The starting design was a nanobody directed at a DUF4428 domain-containing protein from Enterococcus. Every structure and binding change described here came from a predictive model, not from measurement. Residues are numbered sequentially along each chain.

Target: MKSMCELCDLNPGKIITFDNHSICKHCAEHLELKPKEIKDRTMESIIKRQEEIIKKDQAMQAKGNLCYLCEEETGKYFTSDFYRVGKSCLKKLKVSTWSVDKKSFADLQQIQELINKQSEIAKANEKNAEVYGNLCALCQDNKGKYLTSDNYQICKKCAGQLGVQGQGYTQTWTLKDLRNVQEDNRLFNPTTTIAGSIEFDEPEKKFRLVGSSKILPVSIIADYKILEKKIPISQKKTYLMIALVVSIF

Starting design: QVQLQESGGGLVQAGGSLRLSCAASGTTFRISPMGWYRQAPGKERELVAGILVIGITRYADSVKGRFTISRDNAKNTVYLQMNSLKPEDTAVYYCAVYAFSGDDYDIRERYWGQGTQVTVSS

Computed backbone of the complex, before any changes:
């Protein structure tokens, strides 16, 4: 049965190595490996990692009472899995000395990673503020509200005009991508509108749905003529418009 | 739910030895770090010794060299061998387990035994 962890034999092995061995989440955490890293390793590599971790722990113990996070200050406090941590490191992580024994060492490492990512974002925003201040990088008139994937501020008005209003939507785009969409929208010059729902730029052979920032070439229409035959005639203009839109996609 | 069965405490003269045992059981939990803590009257609870599933052991400075933690994975039991006992080792000793539960083992809880008294007379 391969349902049990092959390192500890105490817990179900839900993480499968590259060569089909079972490792539990607890062993993965103590090996300082994420599930994806386990999946890309052989069992031999996992055993070597275990030896490295044991050697590291022995070396830390030989150095005395050092904090495992910084390896510099005395570690007077213990995590739930018995790693020594120092008071200064706990203060930097905003973890109470009263609560540290309820957190694993992996929990502290995750908190540290989050703090590091936030610091990187703050530094990137500071660099962008040298160019644009607190203003939208697109219009430079309004206060920024949302961040792009490359940490430029975009105001609510520009995000709305580009169809990316909301931090979740704006963060999927770079500033360059948003500028390209703006330019595409500026260059789009509709010559024909069908039923108030589809705008065509006939000279450029492009179209968009009214209210969408997505401009598409008319060449994608080819395969939807078959669907037009199956639409009831009694719903002609509405279904003809939908069939044209579906044909365009 | 996790259940912890502690045994082995008692009265001993200074310089003597005791062996504590703690068996963890339960049909719905997963076992992870097991260890021993102690609390003397008027003092805060402190870690004595801990053992990880990958074979790493850790000790408080006050007991290093005198106490040895070990585990029997097949029995899900942790042991604390206490040698060269001193009056300052007098305390209630608690077994603790940090267990993961849930489908992805993302619920982490620490469970305590009821404690066993260790008294070292001079």
């Amino acid at each position: 049965m391969k349902s049990m962890c092959e390192l500890c034999d105490l817990n179900p092995g839900k993480i499968i190595t590259f060569d089909n061995h079972s490792i539990c989440k607890h062993c993965a955490e103590h090996l300082e490996l994420k599930p994806k890293e386990i999946k890309d390793r052989t069992m031999e590599s996992i055993i070597k990692r275990q030896e490295e971790i044991i050697k590291k722990d022995q070396a830390m113990q030989a150095k005395g009472n050092l904090c495992y996070l910084c390896e510099e200050e005395t570690g007077k406090y213990f995590t739930s899995d018995f790693y020594r941590v120092g008071k200064s490191c706990l203060k930097k992580l905003k973890v109470s000395t009263w609560s540290v024994d309820k957190k694993s060492f992996a929990d502290l490492q995750q908190i540290q990673e989050l703090i590091n990512k936030q610091s990187e974002i703050a530094k990137a925003n500071e660099k962008n503020a040298e160019v644009y201040g607190n203003l939208c990088a697109l219009c430079q008139d309004n206060k920024g509200k949302y961040l792009t994937s490359d940490n430029y501020q975009i105001c609510k008005k520009c995000a709305g005009q580009l169809g990316v209003q909301g931090q979740g939507y704006t963060q999927t785009w770079t500033l360059k991508d948003l500028r390209n969409v703006q330019e595409d929208n500026r260059l789009f010059n509709p010559t024909t509108t069908i039923a108030g729902s589809i705008e065509f730029d006939e000279p450029e052979k492009k179209f968009r749905l009214v209210g969408s920032s997505k401009i598409l070439p008319v060449s994608i229409i080819a395969d939807y003529k078959i669907l037009e035959k199956k639409i009831p005639i009694s719903q002609k203009k509405t279904y003809l418009m939908i069939a044209l839109v579906v044909s365009i996609f | 739910q996790v259940q912890l069965q502690e045994s082995g405490g008692g009265l001993v003269q200074a310089g003597g030895s005791l062996r504590l045992s703690c068996a963890a059981s339960g049909t719905t939990f997963r076992i992870s770090p097991m260890g021993w803590y102690r609390q003397a009257p008027g003092k805060e609870r402190e870690l004595v010794a801990g053992i990880l599933v990958i074979g790493i052991t850790r000790y408080a400075d006050s007991v290093k060299g005198r106490f040895t933690i070990s585990r029997d994975n097949a029995k899900n039991t942790v042991y604390l061998q206490m040698n060269s006992l001193k009056p300052e080792d007098t305390a209630v000793y608690y077994c603790a387990v940090y267990a993961f539960s849930g489908d992805d083992y993302d619920i982490r809880e620490r469970y305590w035994g009821q404690g066993t008294q260790v008294t070292v007379s001079s």

CDR2 lay against the target's helices, with Leu52, Val53, Ile54 and Ile56 covering a surface that included target Cys27, His30, Ile53 and Ile54. Binder Arg58 formed a salt bridge with target Asp57 and packed on Phe82 and Tyr83. CDR1 sat by target Asn11, Pro12 and His26, framework residues leaned on target Phe82, and CDR3 reached target Lys14, Lys25, Glu29 and Asp101. This design was the first incumbent.

## Mutant 1

With Tyr98Gln, Tyr105Phe and Arg110Asp, the nanobody was predicted to bind more loosely than the incumbent. Arg110 had made a salt bridge and a backbone hydrogen bond with target Asp101. The shorter, oppositely charged aspartate kept neither, a plausible cost. Gln98 added a hydrogen bond to target Ser80, while Phe105 traded target Lys25 for Pro12. Farther away, binder Ile54 lost its hydrogen bond to target Gln50.

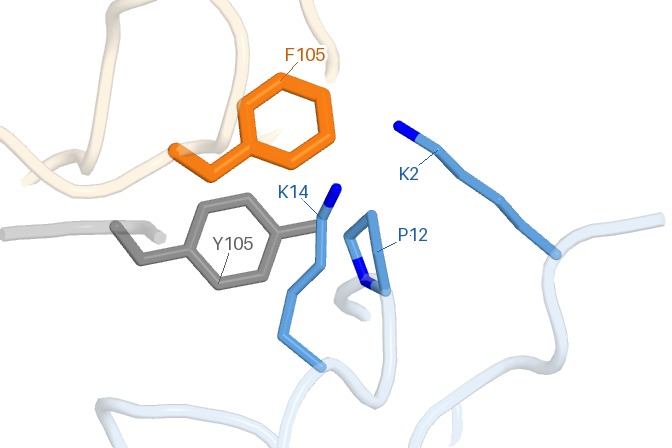
Tyr105Phe near target Lys2, Pro12 and Lys14, with the old binder laid onto the new pose (old side chain gray, new one orange, target residues blue). Dashes in these pictures mark polar contacts in a single prediction; the text counts only contacts that most of the models share.

## Mutant 2

The Ile31Leu, Ile54Lys, Arg58Pro variant was a far worse predicted binder than the incumbent. The model could not place it reliably, leaving only the old contacts to reason from. Lysine put a charge where Ile54 had packed on target Cys27 and His30. Proline could not replace the Arg58 salt bridge and may have distorted the backbone. Ile31 had bonded to target Asn11 through its main chain, which leucine could in principle also do.

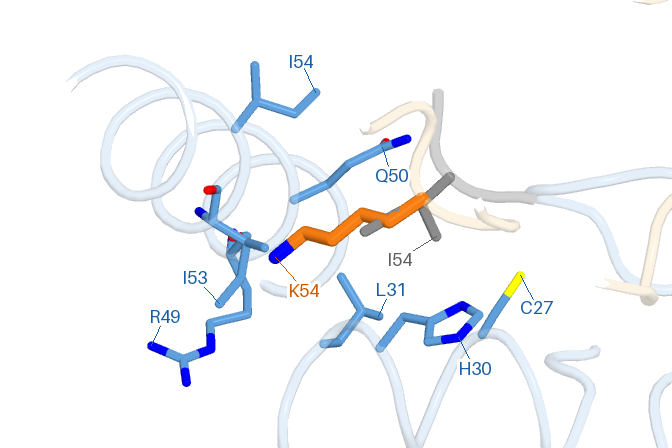
Ile54Lys laid onto the earlier design's pose, near target Cys27, His30 and Gln50.

## Mutant 3

As for Ser32Lys, Arg58Asn and Tyr59Gln, the binder ended up with much weaker computed binding and no dependable pose. Asparagine lacked the reach and charge with which Arg58 had paired with target Asp57. Lysine may also have been too long for the spot where Ser32 met target His26. Tyr59 had only grazed the target.

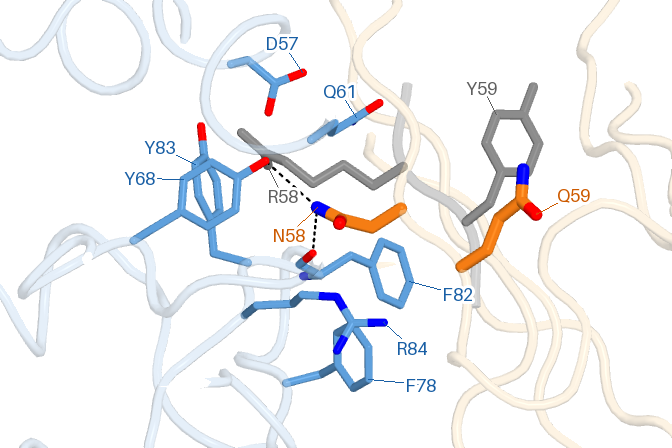
Arg58Asn and Tyr59Gln with target Asp57, Phe78, Phe82, Tyr83 and Arg84.

## Mutant 4

Carrying Ile31Phe and Ser32Leu, the binder was expected to underperform the incumbent by a wide margin. Its position on the target was uncertain. Both mutations enlarged CDR1 where it had lain close to target Asn11 and His26, so crowding was a reasonable guess, though either one could have been responsible.

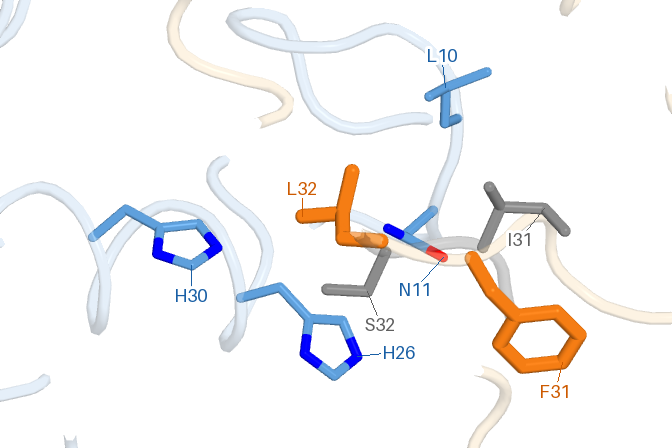
Ile31Phe and Ser32Leu beside target Leu10, Asn11, His26 and His30.

## Mutant 5

Ile56Ala, Phe100Leu and Tyr105Phe together loosened predicted binding relative to the incumbent. Ile56 had packed on Ile53, Ile54 and Asp57 of the target helix, whereas alanine reached only Asp57. That loss of hydrophobic contact may have mattered, although the binder's Ile54 picked up target Ile53. Leu100 still met target His26, and Phe105 kept target Lys25 but let go of Lys14.

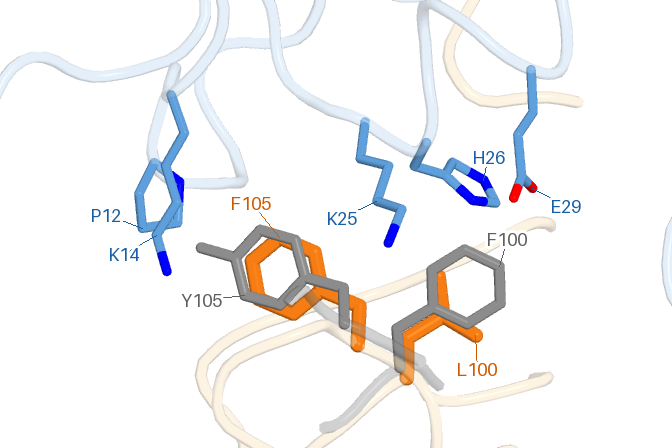
Phe100Leu and Tyr105Phe near target Pro12, Lys14, Lys25 and His26.

## Mutant 6

The variant with Ile31Leu, Pro33Leu and Gly50His was modelled as a much poorer binder than the incumbent, and no credible complex emerged. Pro33 had rested on target Asp81 and Phe82, and Gly50 had just brushed Phe82. Leucine and histidine may have overfilled the space around that ring. This was also another loss involving position 31.

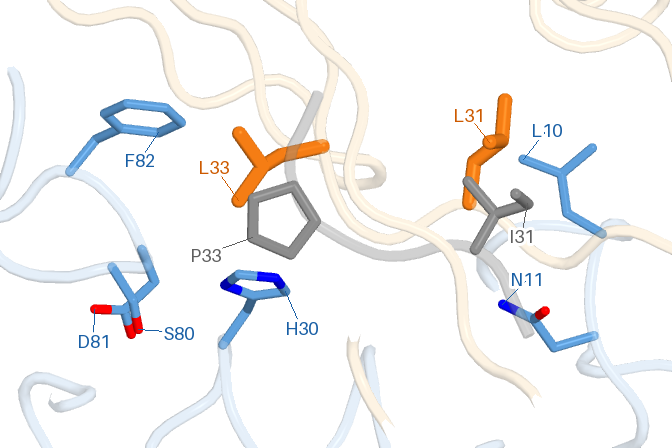
Pro33Leu and Ile31Leu with target Asn11, His30, Asp81 and Phe82.

## Mutant 7

After Leu52Ser and Asp103Gly, predicted binding ended up far worse, with the docking unresolved. Leu52 had spanned target His30, Asp81 and Tyr83, and a small polar serine probably left a gap between them. Asp103 had bonded to target Lys14 through its backbone. Glycine retained those atoms but may have made CDR3 floppier.

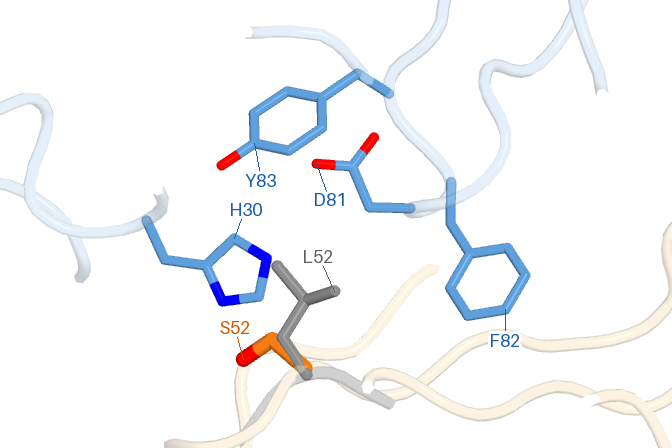
Leu52Ser laid onto the earlier design's pose, among target His30, Asp81, Phe82 and Tyr83.

## Mutant 8

With Ile54Leu, Arg58Ile and Asp104Glu included, the binder was predicted to fall far short of the incumbent. It had no trustworthy pose. Isoleucine at 58 offered hydrophobic surface but no charge for target Asp57. The other mutations were conservative, although leucine branches differently from isoleucine and might have fitted less well against target Cys27 and His30. Asp104 had held target Lys25 by a backbone hydrogen bond.

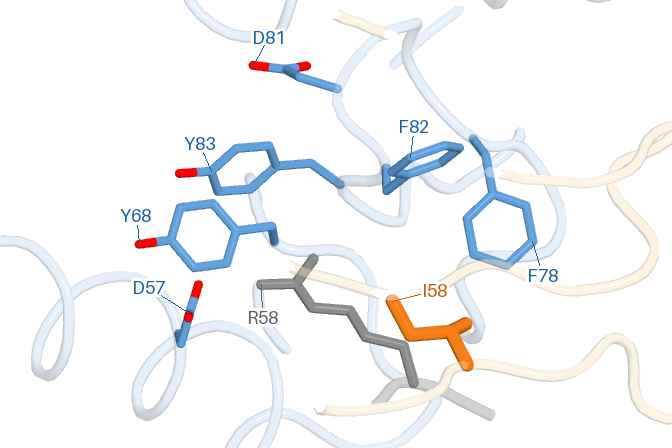
Arg58Ile near target Asp57, Tyr68, Phe82 and Tyr83.

## Mutant 9

With Ser32Asn, Pro33Asp and Val53Ile, the nanobody was computed to bind more tightly, and it became the incumbent. Val53 had touched target Cys8 and Cys27. The slightly larger isoleucine kept both and added Leu10, His26 and His30, suggesting that it filled spare room. Asp33 gained a hydrogen bond to target His30, despite sitting near the like charge of target Asp81. Asn32 stayed against target His26, as serine had. All three mutations were carried forward, with their separate contributions unknown.

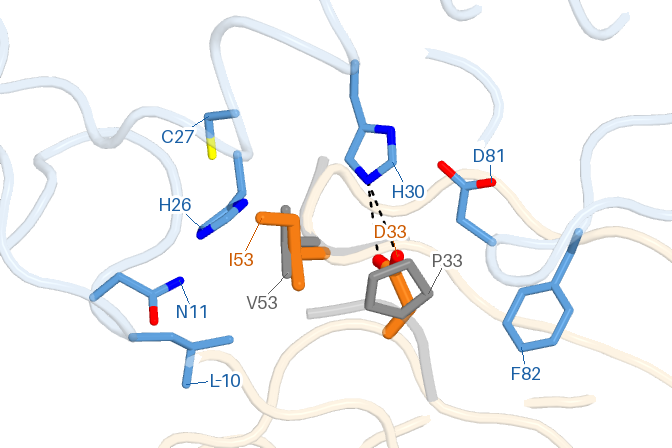
Val53Ile and Pro33Asp with target Leu10, His26, Cys27, His30 and Asp81.

## Mutant 10

The Arg30Tyr, Ile51Gln variant was a worse predicted binder than the new incumbent. Tyr30 packed on target Asn11 and Pro12, which arginine had only skimmed in that design. Position 51 remained at the fringe of target Phe82. The contacts did not explain the decline.

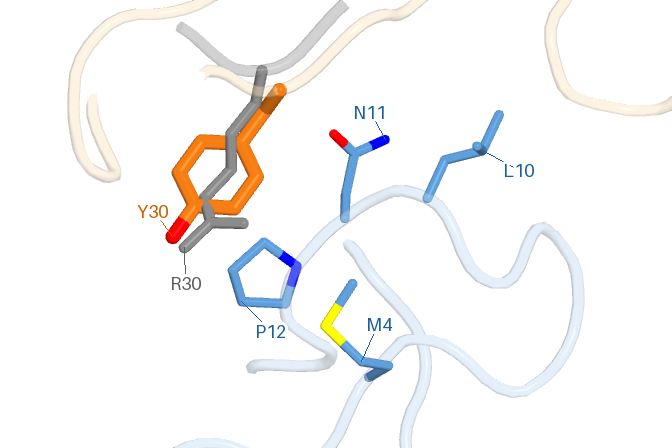
Arg30Tyr beside target Met4, Leu10, Asn11 and Pro12.

## Mutant 11

As for Gly50Ser and Ile51Thr, the binder ended up with far better predicted binding, and both were kept in the next incumbent. Ser50 packed on target Phe82, which glycine had scarcely reached. A small side chain seemed to suit a space where histidine may have been too large. Thr51 made no lasting target contact, so any effect it had was probably indirect.

Elsewhere, binder Asn32 gained a hydrogen bond to target Asn11 and binder Asp33 packed on target Asp81, while a few CDR2 contacts dropped away. The gain may have reflected a resettling of the wider interface.

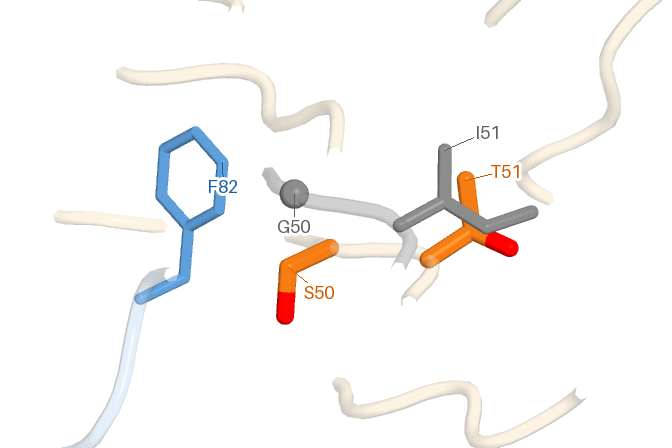
Gly50Ser and Ile51Thr next to target Phe82.

## Mutant 12

Once Arg58Gly and Phe100Tyr were introduced, the binder was expected to trail the incumbent badly. Arg58 had formed a salt bridge with target Asp57, hydrogen bonded to Tyr68 and the Phe82 backbone, and packed on Gln61 and Tyr83. Glycine retained only a faint touch on Gln61, making this the likelier cause. Tyr100 kept target His26 but lost Asn11, and binder residues 32, 33 and 98 also lost contacts with His26.

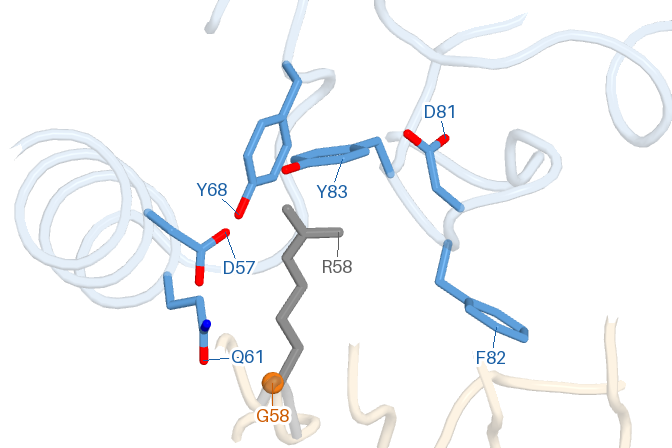
Arg58Gly with target Asp57, Gln61, Tyr68, Phe82 and Tyr83.

## Mutant 13

Asn32Lys, Ser50Leu and Ile54Leu left the nanobody predicted to bind far more loosely, without a settled orientation. Lysine displaced an asparagine that had hydrogen bonded to target Asn11, and Leu50 may have crowded target Phe82. Ile54Leu again accompanied a large loss, but the other mutations obscured its role.

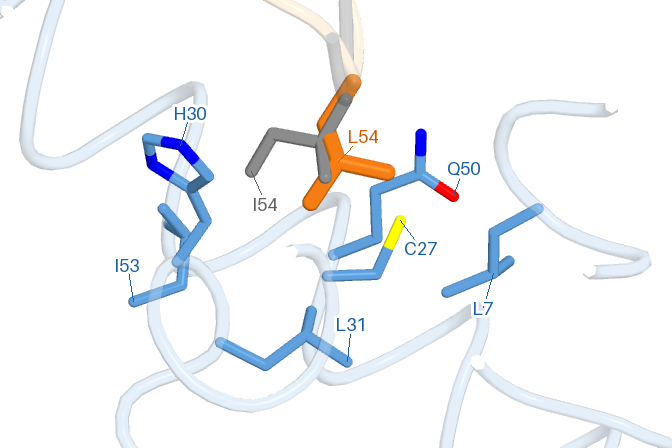
Ile54Leu near target Cys27, His30, Leu31 and Gln50.

## Mutant 14

The Asn32Arg, Arg58Glu, Val97Ala variant was a far weaker binder than the incumbent in the prediction, which could not position it with confidence. Glutamate at 58 would have faced target Asp57 with a like charge. Arginine at 32 probably shared the size problem of lysine and leucine. Val97 had been marginal to the interface, just reaching target Phe82.

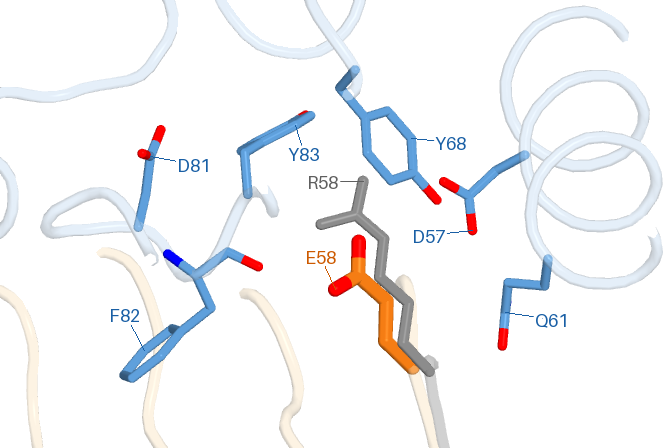
Arg58Glu laid onto the earlier design's pose, near target Asp57, Tyr68, Phe82 and Tyr83.

## The final design

Mutant 11 was the best overall, carrying Ser32Asn, Pro33Asp, Gly50Ser, Ile51Thr and Val53Ile. It was predicted to bind far better than the starting design, through a confidently modelled interface.

Final design: QVQLQESGGGLVQAGGSLRLSCAASGTTFRINDMGWYRQAPGKERELVASTLIIGITRYADSVKGRFTISRDNAKNTVYLQMNSLKPEDTAVYYCAVYAFSGDDYDIRERYWGQGTQVTVSS

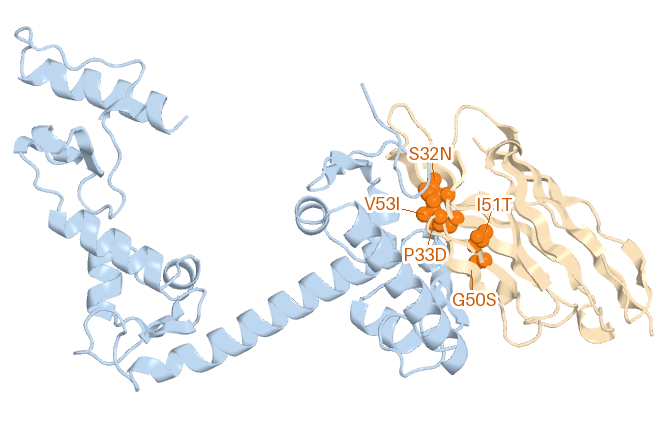
The whole final complex, with the target pale blue, the binder pale orange and side chains that differ from the start as orange spheres.

## What the target wanted

The predictions favored an interface built around CDR2. Binder Leu52, Ile53, Ile54 and Ile56 supplied branched hydrophobic side chains for the surface running from target Cys8, Cys27 and His30 to the helix bearing Asp57. Beside them, Arg58 provided a long, positive side chain for target Asp57, Tyr68 and Tyr83. Every mutant that replaced it fared far worse.

The favored designs also had compact polar residues at binder positions 32 and 33, where Asn and Asp could hydrogen bond to target Asn11, His26 and His30. The best paired a small Ser50 against target Phe82 with Thr51. It retained Ile31, along with Tyr98, Phe100, Tyr105 and Arg110 in CDR3.

The predictions argued against bulky residues at 32 and 50, leucine at 33, smaller residues at 52 and 56, and replacing Ile31, Ile54 or Arg58. Because every mutant combined mutations, these preferences remained inferences, firmest where the same pattern recurred.